Designing an antibody Fv against a DUF4399 domain-containing protein

How can an antibody grip a surface where charges, histidines and nonpolar side chains lie close together? The site here, on a DUF4399 domain-containing protein from unclassified Gemmatimonadaceae, is a patchwork of loops and strands. Burying nonpolar surface is usually favorable, but burying a polar group costs energy unless a partner replaces the water it loses. Every structure and binding effect below is calculated, and only experiments could confirm them.

Target sequence: MPIRFLAAALLAVVSAAPTLRAQATPAQTPAPEISIREPRDGATVPRTFTVVFGLKNWGVAPASVNFPRTGHFHILINTDAGAPGTLIPADSLHRHFGTGAIETTLTLAPGTYTLRAVLGDHEHKVISRELVSAPIRITVR

Starting Fv: VH: QVQLQQSGDDLVKPGASVKLSCKASGYTFTNYFMDWIKQRPGQGLEWIGRIDPSSGKTYYNEIFKGKATLTVDISSSTAYIQLSSLSSEDSAVYFCARASYDDFSLDYWGQGTSVTVSS VL: DIQMTQSPASLSASVGETVTITCRTSGDVEILVAWYQQKQGKSPQLLVYNTDLLADGVPSRFSGSGSVTQYTLKISSLQPEDFGNYYCQHYKKYPLTFGGGTKVEIK

Co-folded model of the target and the binder:
């Protein structure tokens, strides 16, 4: 039984050649990073507190500015982001900062919360899962 | 310095439509929601709906779906409400008001536009 | 929908008195409550948001409090310019709703 037909199956090594130099495109792009720098995971905060965002390898722009590799911050409270391209809701669990601010003030009722930072595009859609931060847990007193 | 300047009062006939405007100045129009509120004479406040100028996304009180249509023109920093199939129940003052994206409270209000539906 | 039941519907008070207005909500609004003042013939103005935060330029004789389903606006040492209508509002979820209003009149 000739190895040739499995070579075709193996070809990925070679054959991906034709198809996937597109696959190679992401390999040279530095991965974005997004975080909540303050409060820190596990913090206890007053009802009104400052949130400071972190971002690497992506830019910040105000809402409605359509520019490559930019977006603006949203805070998700007790919820996760949807798939890329879906609209981020605008309600009490999904706050957004369309000015392009990298710091903001948040007020919450006393309790325990999970916060995520998410970068939305000019239409408030999820850009990618890499631009959804790891969650932090906070206690609001 | 924030101002919401609303269009002048209207007298309209039953069954007609009217389009009211709210021109914003003193802030970046696409950074805040714009809400519309109805107040009939001698009565309280009733939330009609909200528009996000940056995306055009709207949120309506169900009782105003089909009655009110919210739009914006970003280039002129102007929000609009169109009221259709007018009846005497639509005679009211209509306010626009700005809401922040993070706490949704209505921090600046227009002066109101009075709509009178003649019988 | 979350309903706001505001009381009293009206009250009379003298200058210098302290008055209290209450809103009860049909569900937990998680401190997302604002209070507005509307003087006759004018637009509403924001007084208090997020239960107890004063809007810019609002005198400290106004204060808010509450949690879960009961929220209160207190006006200490009433002044002549404080007479008018007051409305609570929640913004926990859509639709946003207002209380029925409280008319504060001079006695």
């Amino acid at each position: 039984m000739p190895i040739r037909f499995l070579a075709a199956a193996l070809l990925a090594v070679v054959s991906a050649a034709p198809t996937l130099r597109a696959q190679a495109t992401p390999a040279q792009t530095p991965a974005p990073e997004i975080s909540i720098r303050e409060p820190r995971d596990g913090a206890t905060v007053p009802r009104t507190f400052t949130v400071v965002f972190g971002l690497k390898n992506w830019g910040v722009a105000p809402a409605s500015v359509n520019f490559p590799r930019t977006g603006h911050f949203h805070i998700l409270i007790n919820t996760d982001a949807g798939a890329p391209g879906t609209l981020i809701p605008a309600d009490s669990l999904h706050r957004h900062f369309g000015t392009g601010a990298i710091e903001t003030t948040l007020t919450l009722a006393p309790g325990t919360y999970t916060l995520r930072a998410v970068l939305g595009d000019h239409e408030h859609k999820v850009i990618s899962r890499e631009l959804v931060s790891a969650p932090i847990r906070i206690t609001v007193r | 310095q924030v101002q919401l300047q609303q269009s002048g009062d209207d007298l309209v006939k039953p069954g007609a439509s009217v389009k009211l405007s709210c021109k914003a100045s003193g802030y970046t129009f696409t950074n805040y929601f714009m809400d519309w509120i109805k107040q009939r004479p001698g009565q309280g406040l009733e939330w009609i709906g909200r528009i996000d100028p940056s995306s055009g996304k709207t949120y309506y009180n169900e009782i105003f779906k089909g009655k009110a249509t919210l739009t914006v023109d970003i280039s002129s920093s102007t929000a609009y409400i169109q009221l259709s199939s007018l009846s005497s129940e639509d005679s009211a003052v209509y306010f626009c008001a700005r809401a922040s994206y993070d706490d949704f409270s209505l921090d600046y209000w227009g002066q109101g536009t009075s709509v009178t539906v003649s019988s | 929908d979350i309903q706001m039941t505001q009381s009293p519907a009206s009250l009379s008070a003298s200058v210098g008195e302290t008055v209290t207005i209450t809103c009860r909500t049909s569900g937990d609004v998680e401190i997302l409550v604002a209070w507005y003042q509307q003087k006759q013939g004018k637009s509403p103005q924001l007084l208090v948001y997020n239960t107890d935060l004063l809007a810019d330029g609002v005198p400290s004789r106004f204060s808010g409090s509450g949690s879960v389903t009961q929220y209160t606006l207190k006006i200490s040492s009433l002044q002549p310019e404080d007479f008018g209508n007051y409305y609570c509002q929640h913004y926990k979820k859509y639709p946003l709703t207002f209380g029925g209003g409280t008319k504060v009149e001079i006695k």

Antibody residues are marked heavy or light, and numbering runs sequentially along each chain rather than following an antibody scheme. At the start, the heavy chain faces the target's S64, much of the stretch from L87 to T99, and H124. The light chain meets R47, A90 to S92, and T107 to A109. Each step alters the incumbent, the best design so far, and is compared with it.

1. What does heavy N31W do in CDR-H1? Predicted affinity is higher. The asparagine rests against target T99, while the tryptophan keeps that contact and also reaches P62. Elsewhere, heavy Y101 comes to lie against target F97. A broad indole ring can cover both a proline ring and a threonine methyl group, so the gain probably comes from burying more nonpolar surface. This design becomes the incumbent.

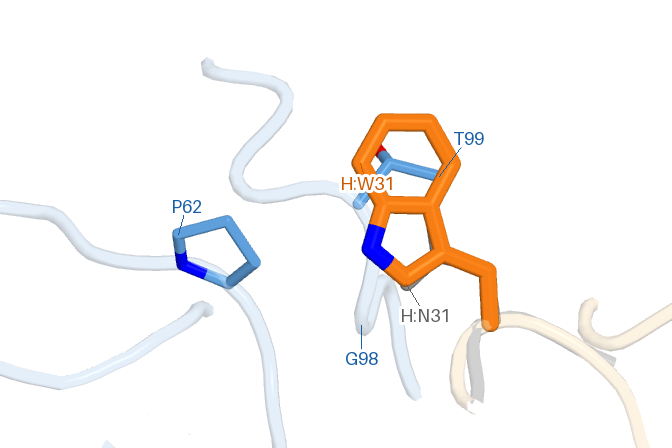
Heavy N31W near target P62, G98 and T99, with the old side chain in gray, the new one in orange and the target's residues in blue. The close-ups each come from a single predicted structure, whose polar contacts are dashed; the text follows the consensus of the predictions, so the two can differ.

2. How does heavy Y101S in CDR-H3 fare? It performs about the same in silico. The tyrosine lies across target H96, F97 and T99, whereas the serine only grazes H96. Meanwhile heavy W31 picks up target G98, and heavy S55 meets E123. Those gains may offset the loss, or the ring may contribute less than its contacts suggest. The incumbent keeps its tyrosine.

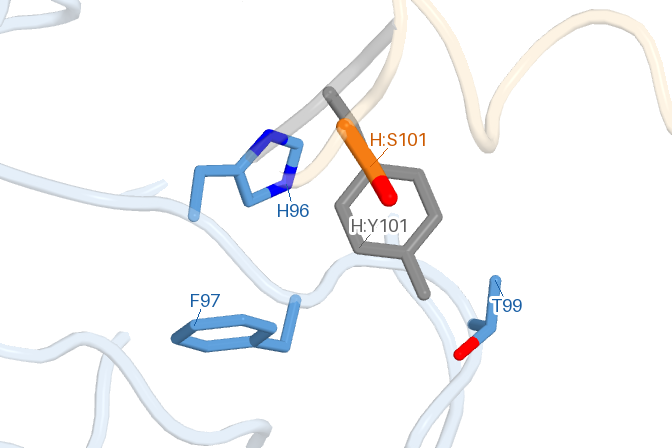
Heavy Y101S beside target H96, F97 and T99.

3. What follows from heavy D102F, the next position along CDR-H3? The design is far less likely to bind, by the model. The aspartate sits against target F97, and its backbone forms a hydrogen bond to R95. With phenylalanine the complex cannot be placed reliably, so there are no new contacts to interpret. The ring may be too bulky, or the negative charge may matter near the arginine. Heavy D102 stays.

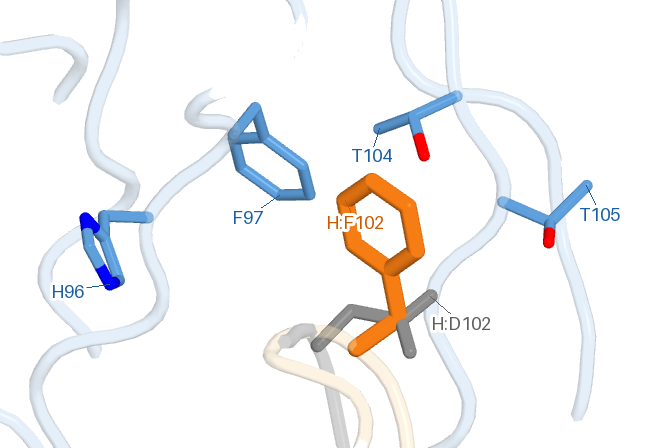
Heavy D102F with target H96, F97, T104 and T105.

4. How does the design respond to light L53Q in CDR-L2? Predicted affinity is essentially unchanged. The leucine only brushes target T48 and T107, while the glutamine makes hydrogen bonds to both. Heavy Y101, however, loses its contact with target F97. An amide suits threonine hydroxyls, but such bonds may simply replace those already made with water. The change is not kept.

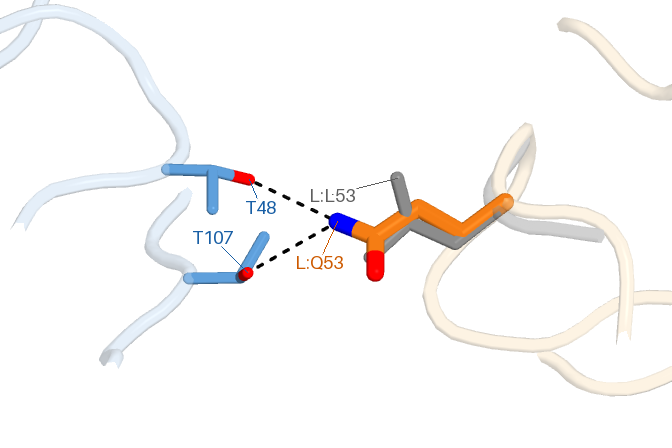
Light L53Q facing target T48 and T107.

5. What is the effect of heavy F33H in CDR-H1? By the model, the design is about as likely to bind as the incumbent. Phenylalanine contacts target A90 and H96, and the smaller, more polar histidine retains only A90. As in step 2, heavy W31 gains target G98 and heavy S55 gains E123. Either ring seems adequate to cover the alanine, and the incumbent stands.

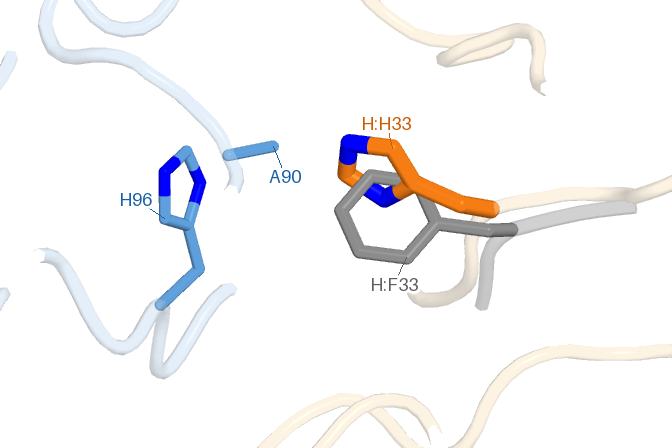
Heavy F33H next to target A90 and H96.

6. Where does heavy K57R in CDR-H2 leave the design? It is level with the incumbent in silico. Lysine and arginine both lean against target L87. Each carries its positive charge at the end of a hydrocarbon stem, and that shared stem is presumably what the leucine uses. The lysine remains.

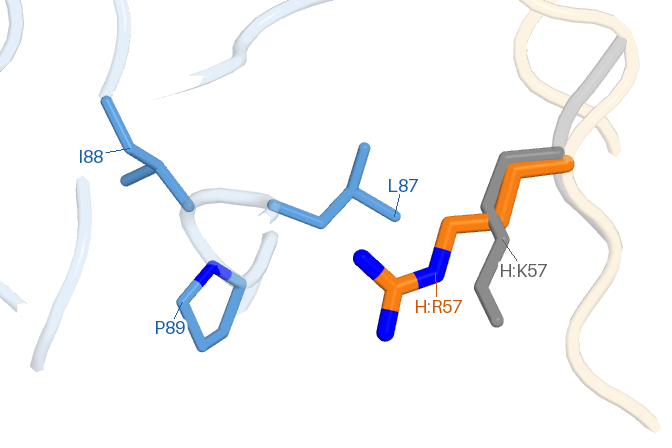
Heavy K57R alongside target L87, I88 and P89.

7. What happens with light I31V/K92Y, in CDR-L1 and CDR-L3? The pair is predicted to bind more weakly. Light I31 covers target L108 and A109, but the shorter valine reaches only A109. Light Y92 preserves the backbone hydrogen bond that the lysine makes to target S92 and adds a close contact with that serine, as does light L32. Losing the nonpolar contact with L108 is a plausible cost, though removing the lysine's charge could also matter. Neither change is tested alone, and both are dropped.

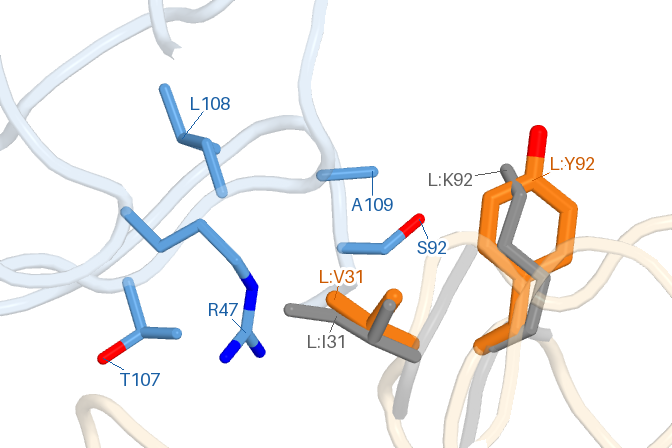
Light I31V/K92Y with target R47, S92, T107, L108 and A109.

8. How does heavy F104D in CDR-H3 compare? It underperforms in silico by a wide margin. The phenylalanine lies against target D91 and R95, and without it the model finds no dependable arrangement of the complex. An aspartate might seem a natural partner for the arginine, but it would also bring negative charge toward D91 and remove a broad, flat contact surface. Either effect could explain the result. The incumbent keeps heavy F104.

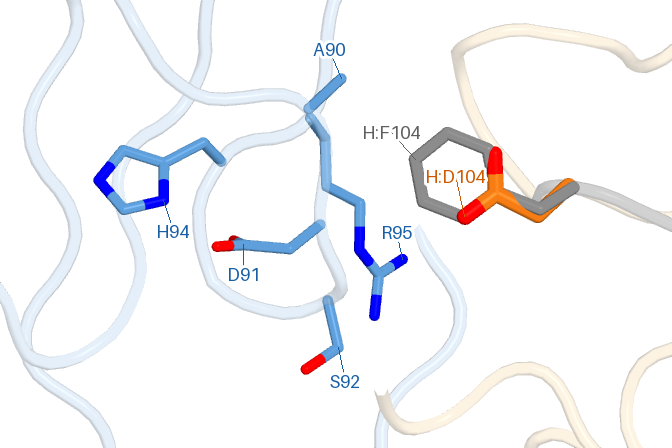
Heavy F104D near target A90, D91, S92, H94 and R95.

9. What does heavy W31M do, back in CDR-H1? Predicted affinity is lower. Methionine touches target P62 and T99 just as tryptophan does, so the contacts alone do not explain the difference. Since tryptophan also outperforms asparagine in silico, the likely lesson is that a wide, rigid ring covers this patch better than a smaller or more flexible side chain. Tryptophan stays.

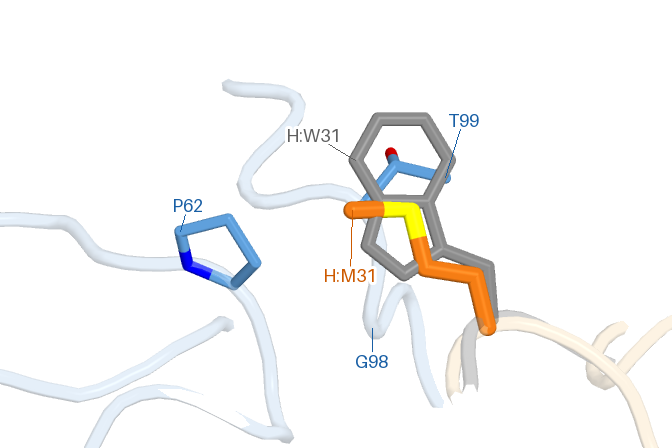
Heavy W31M against target P62, G98 and T99.

10. What comes of heavy S54A/Y101S, in CDR-H2 and CDR-H3? This design is predicted to bind more tightly. Heavy S54 contacts target A63 and forms a hydrogen bond to H124, while the alanine sits only loosely among A63, S64, H122, E123 and H124. Heavy S101 again trades the tyrosine's contacts for a light touch on target H96, and heavy W31 gains G98. Y101S alone makes no clear difference in step 2, which points to S54A or to the combination. The contacts offer no clear reason, though a hydroxyl may cost more to bury here than its bond repays. Both changes enter the incumbent.

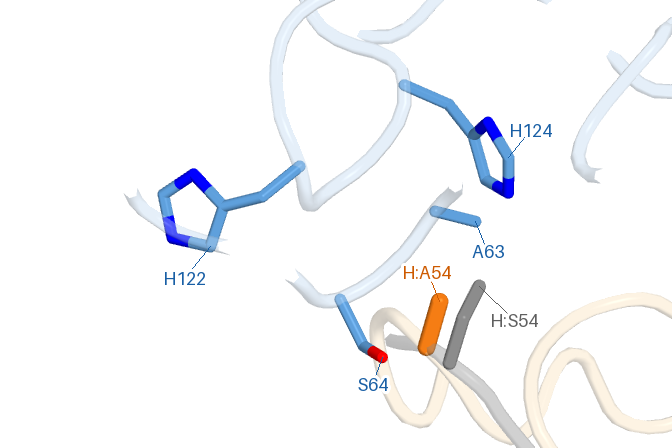
Heavy S54A among target A63, S64, H122 and H124.

11. How does heavy D52L in CDR-H2 turn out? It outperforms the incumbent in silico. The aspartate makes a hydrogen bond to target H124, and the leucine gives this up to settle against A90. That alanine is already contacted by heavy F33, heavy Y59 and light Y94. Leucine probably extends the nonpolar cluster while sparing the cost of stripping water from a carboxylate. The change is carried forward.

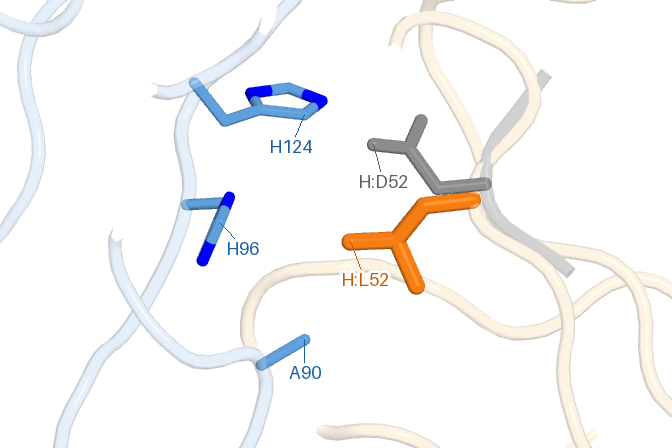
Heavy D52L with target A90, H96 and H124.

12. What results from heavy L52I/light L32K, in CDR-H2 and CDR-L1? The design is less likely to bind, by the model. Isoleucine keeps the contact with target A90, although heavy S55 loses E123. Light L32 only skims target S92 and R95, whereas the lysine presses against S92 and puts its positive charge near R95. Repulsion is a reasonable suspect, but the isoleucine's different branching cannot be ruled out. Both leucines remain.

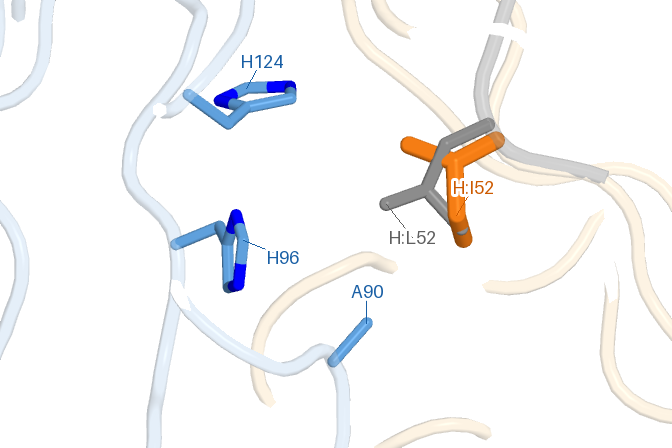
Heavy L52I beside target A90, H96 and H124.

13. What about heavy S101D/light Y91F, in CDR-H3 and CDR-L3? Predicted affinity hardly moves. In the present incumbent, heavy S101 nestles against target H96 and bonds to its backbone through both its own backbone and its hydroxyl. Aspartate loses these hydrogen bonds and contacts F97 instead. At light 91, either ring only grazes target S92. Elsewhere, heavy D102 gains a salt bridge with target R95, while light Y94 loses contact with D91. The gains and losses may cancel, and neither change is adopted.

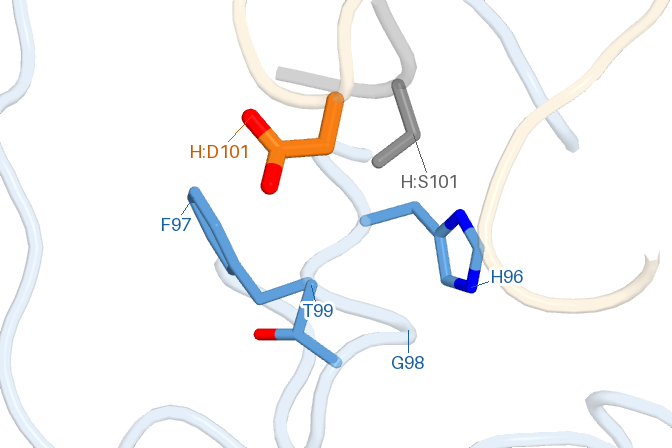
Heavy S101D near target H96, F97, G98 and T99.

14. What does heavy A54G do in CDR-H2? The design is predicted to bind more weakly. The alanine now rests against target H124, but glycine loses this contact and only approaches E123. Light Y94 also loses its contact with target D91. A methyl group may fill this spot without the polarity of serine, while glycine leaves a gap and makes the loop more flexible. Alanine is retained.

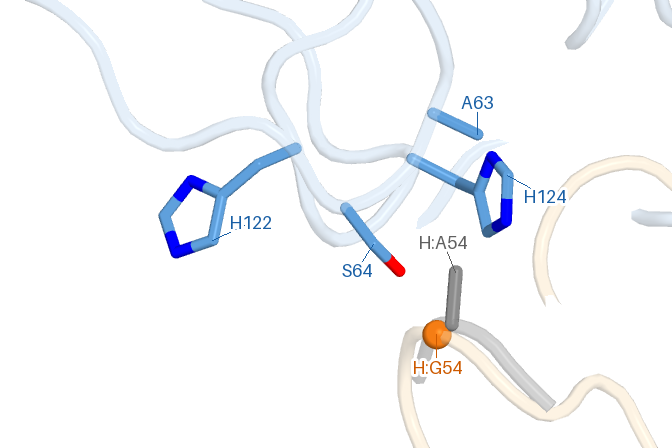
Heavy A54G with target A63, S64, H122 and H124.

The best design overall is the one from step 11. It carries heavy N31W/D52L/S54A/Y101S with the original light chain. Its predicted affinity is much higher than that of the starting Fv, and its interface is modelled with confidence.

Final Fv: VH: QVQLQQSGDDLVKPGASVKLSCKASGYTFTWYFMDWIKQRPGQGLEWIGRILPASGKTYYNEIFKGKATLTVDISSSTAYIQLSSLSSEDSAVYFCARASSDDFSLDYWGQGTSVTVSS VL: DIQMTQSPASLSASVGETVTITCRTSGDVEILVAWYQQKQGKSPQLLVYNTDLLADGVPSRFSGSGSVTQYTLKISSLQPEDFGNYYCQHYKKYPLTFGGGTKVEIK

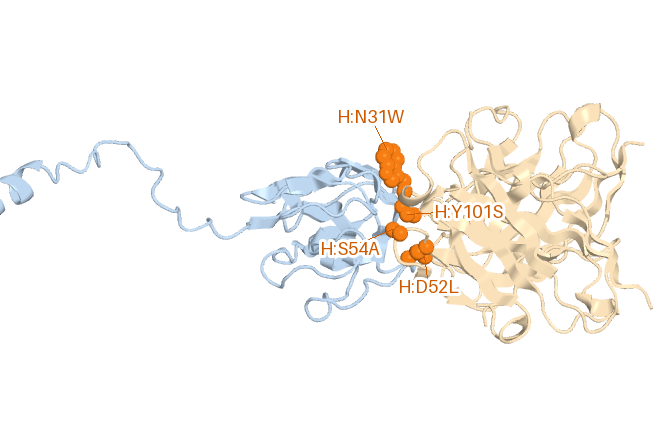
The whole final complex, with the target in pale blue, the binder in pale orange and the side chains that differ from the start as orange spheres.

What does this target want from a binder? The predictions favor a large aromatic at heavy 31, over target P62, G98 and T99, and leucine at heavy 52, against A90. They favor alanine at heavy 54, beside H124, at least when heavy 101 is serine. Heavy D102 and F104, which flank target R95, appear most important to preserve, although each is tested with only one drastic substitution.

The modelled interface also includes light I31 against target L108 and A109, and a salt bridge from light D52 to R47. Hydrogen bonds join heavy T30 to target S64, light K92 to S92, and both heavy Y59 and light Y94 to the backbone of A90. Heavy 33, 57 and 101 and light 53 and 91 tolerate the alternatives tried.

The predictions argue against methionine at heavy 31, glycine at heavy 54, a bulky ring at heavy 102 and an acid at heavy 104. More tentatively, since the evidence comes from paired changes, they discourage shortening light I31 or placing a positive charge near target R95. Overall they favor well-fitted nonpolar contacts around a preserved heavy D102 and F104, and an extra hydrogen bond does not by itself raise predicted affinity.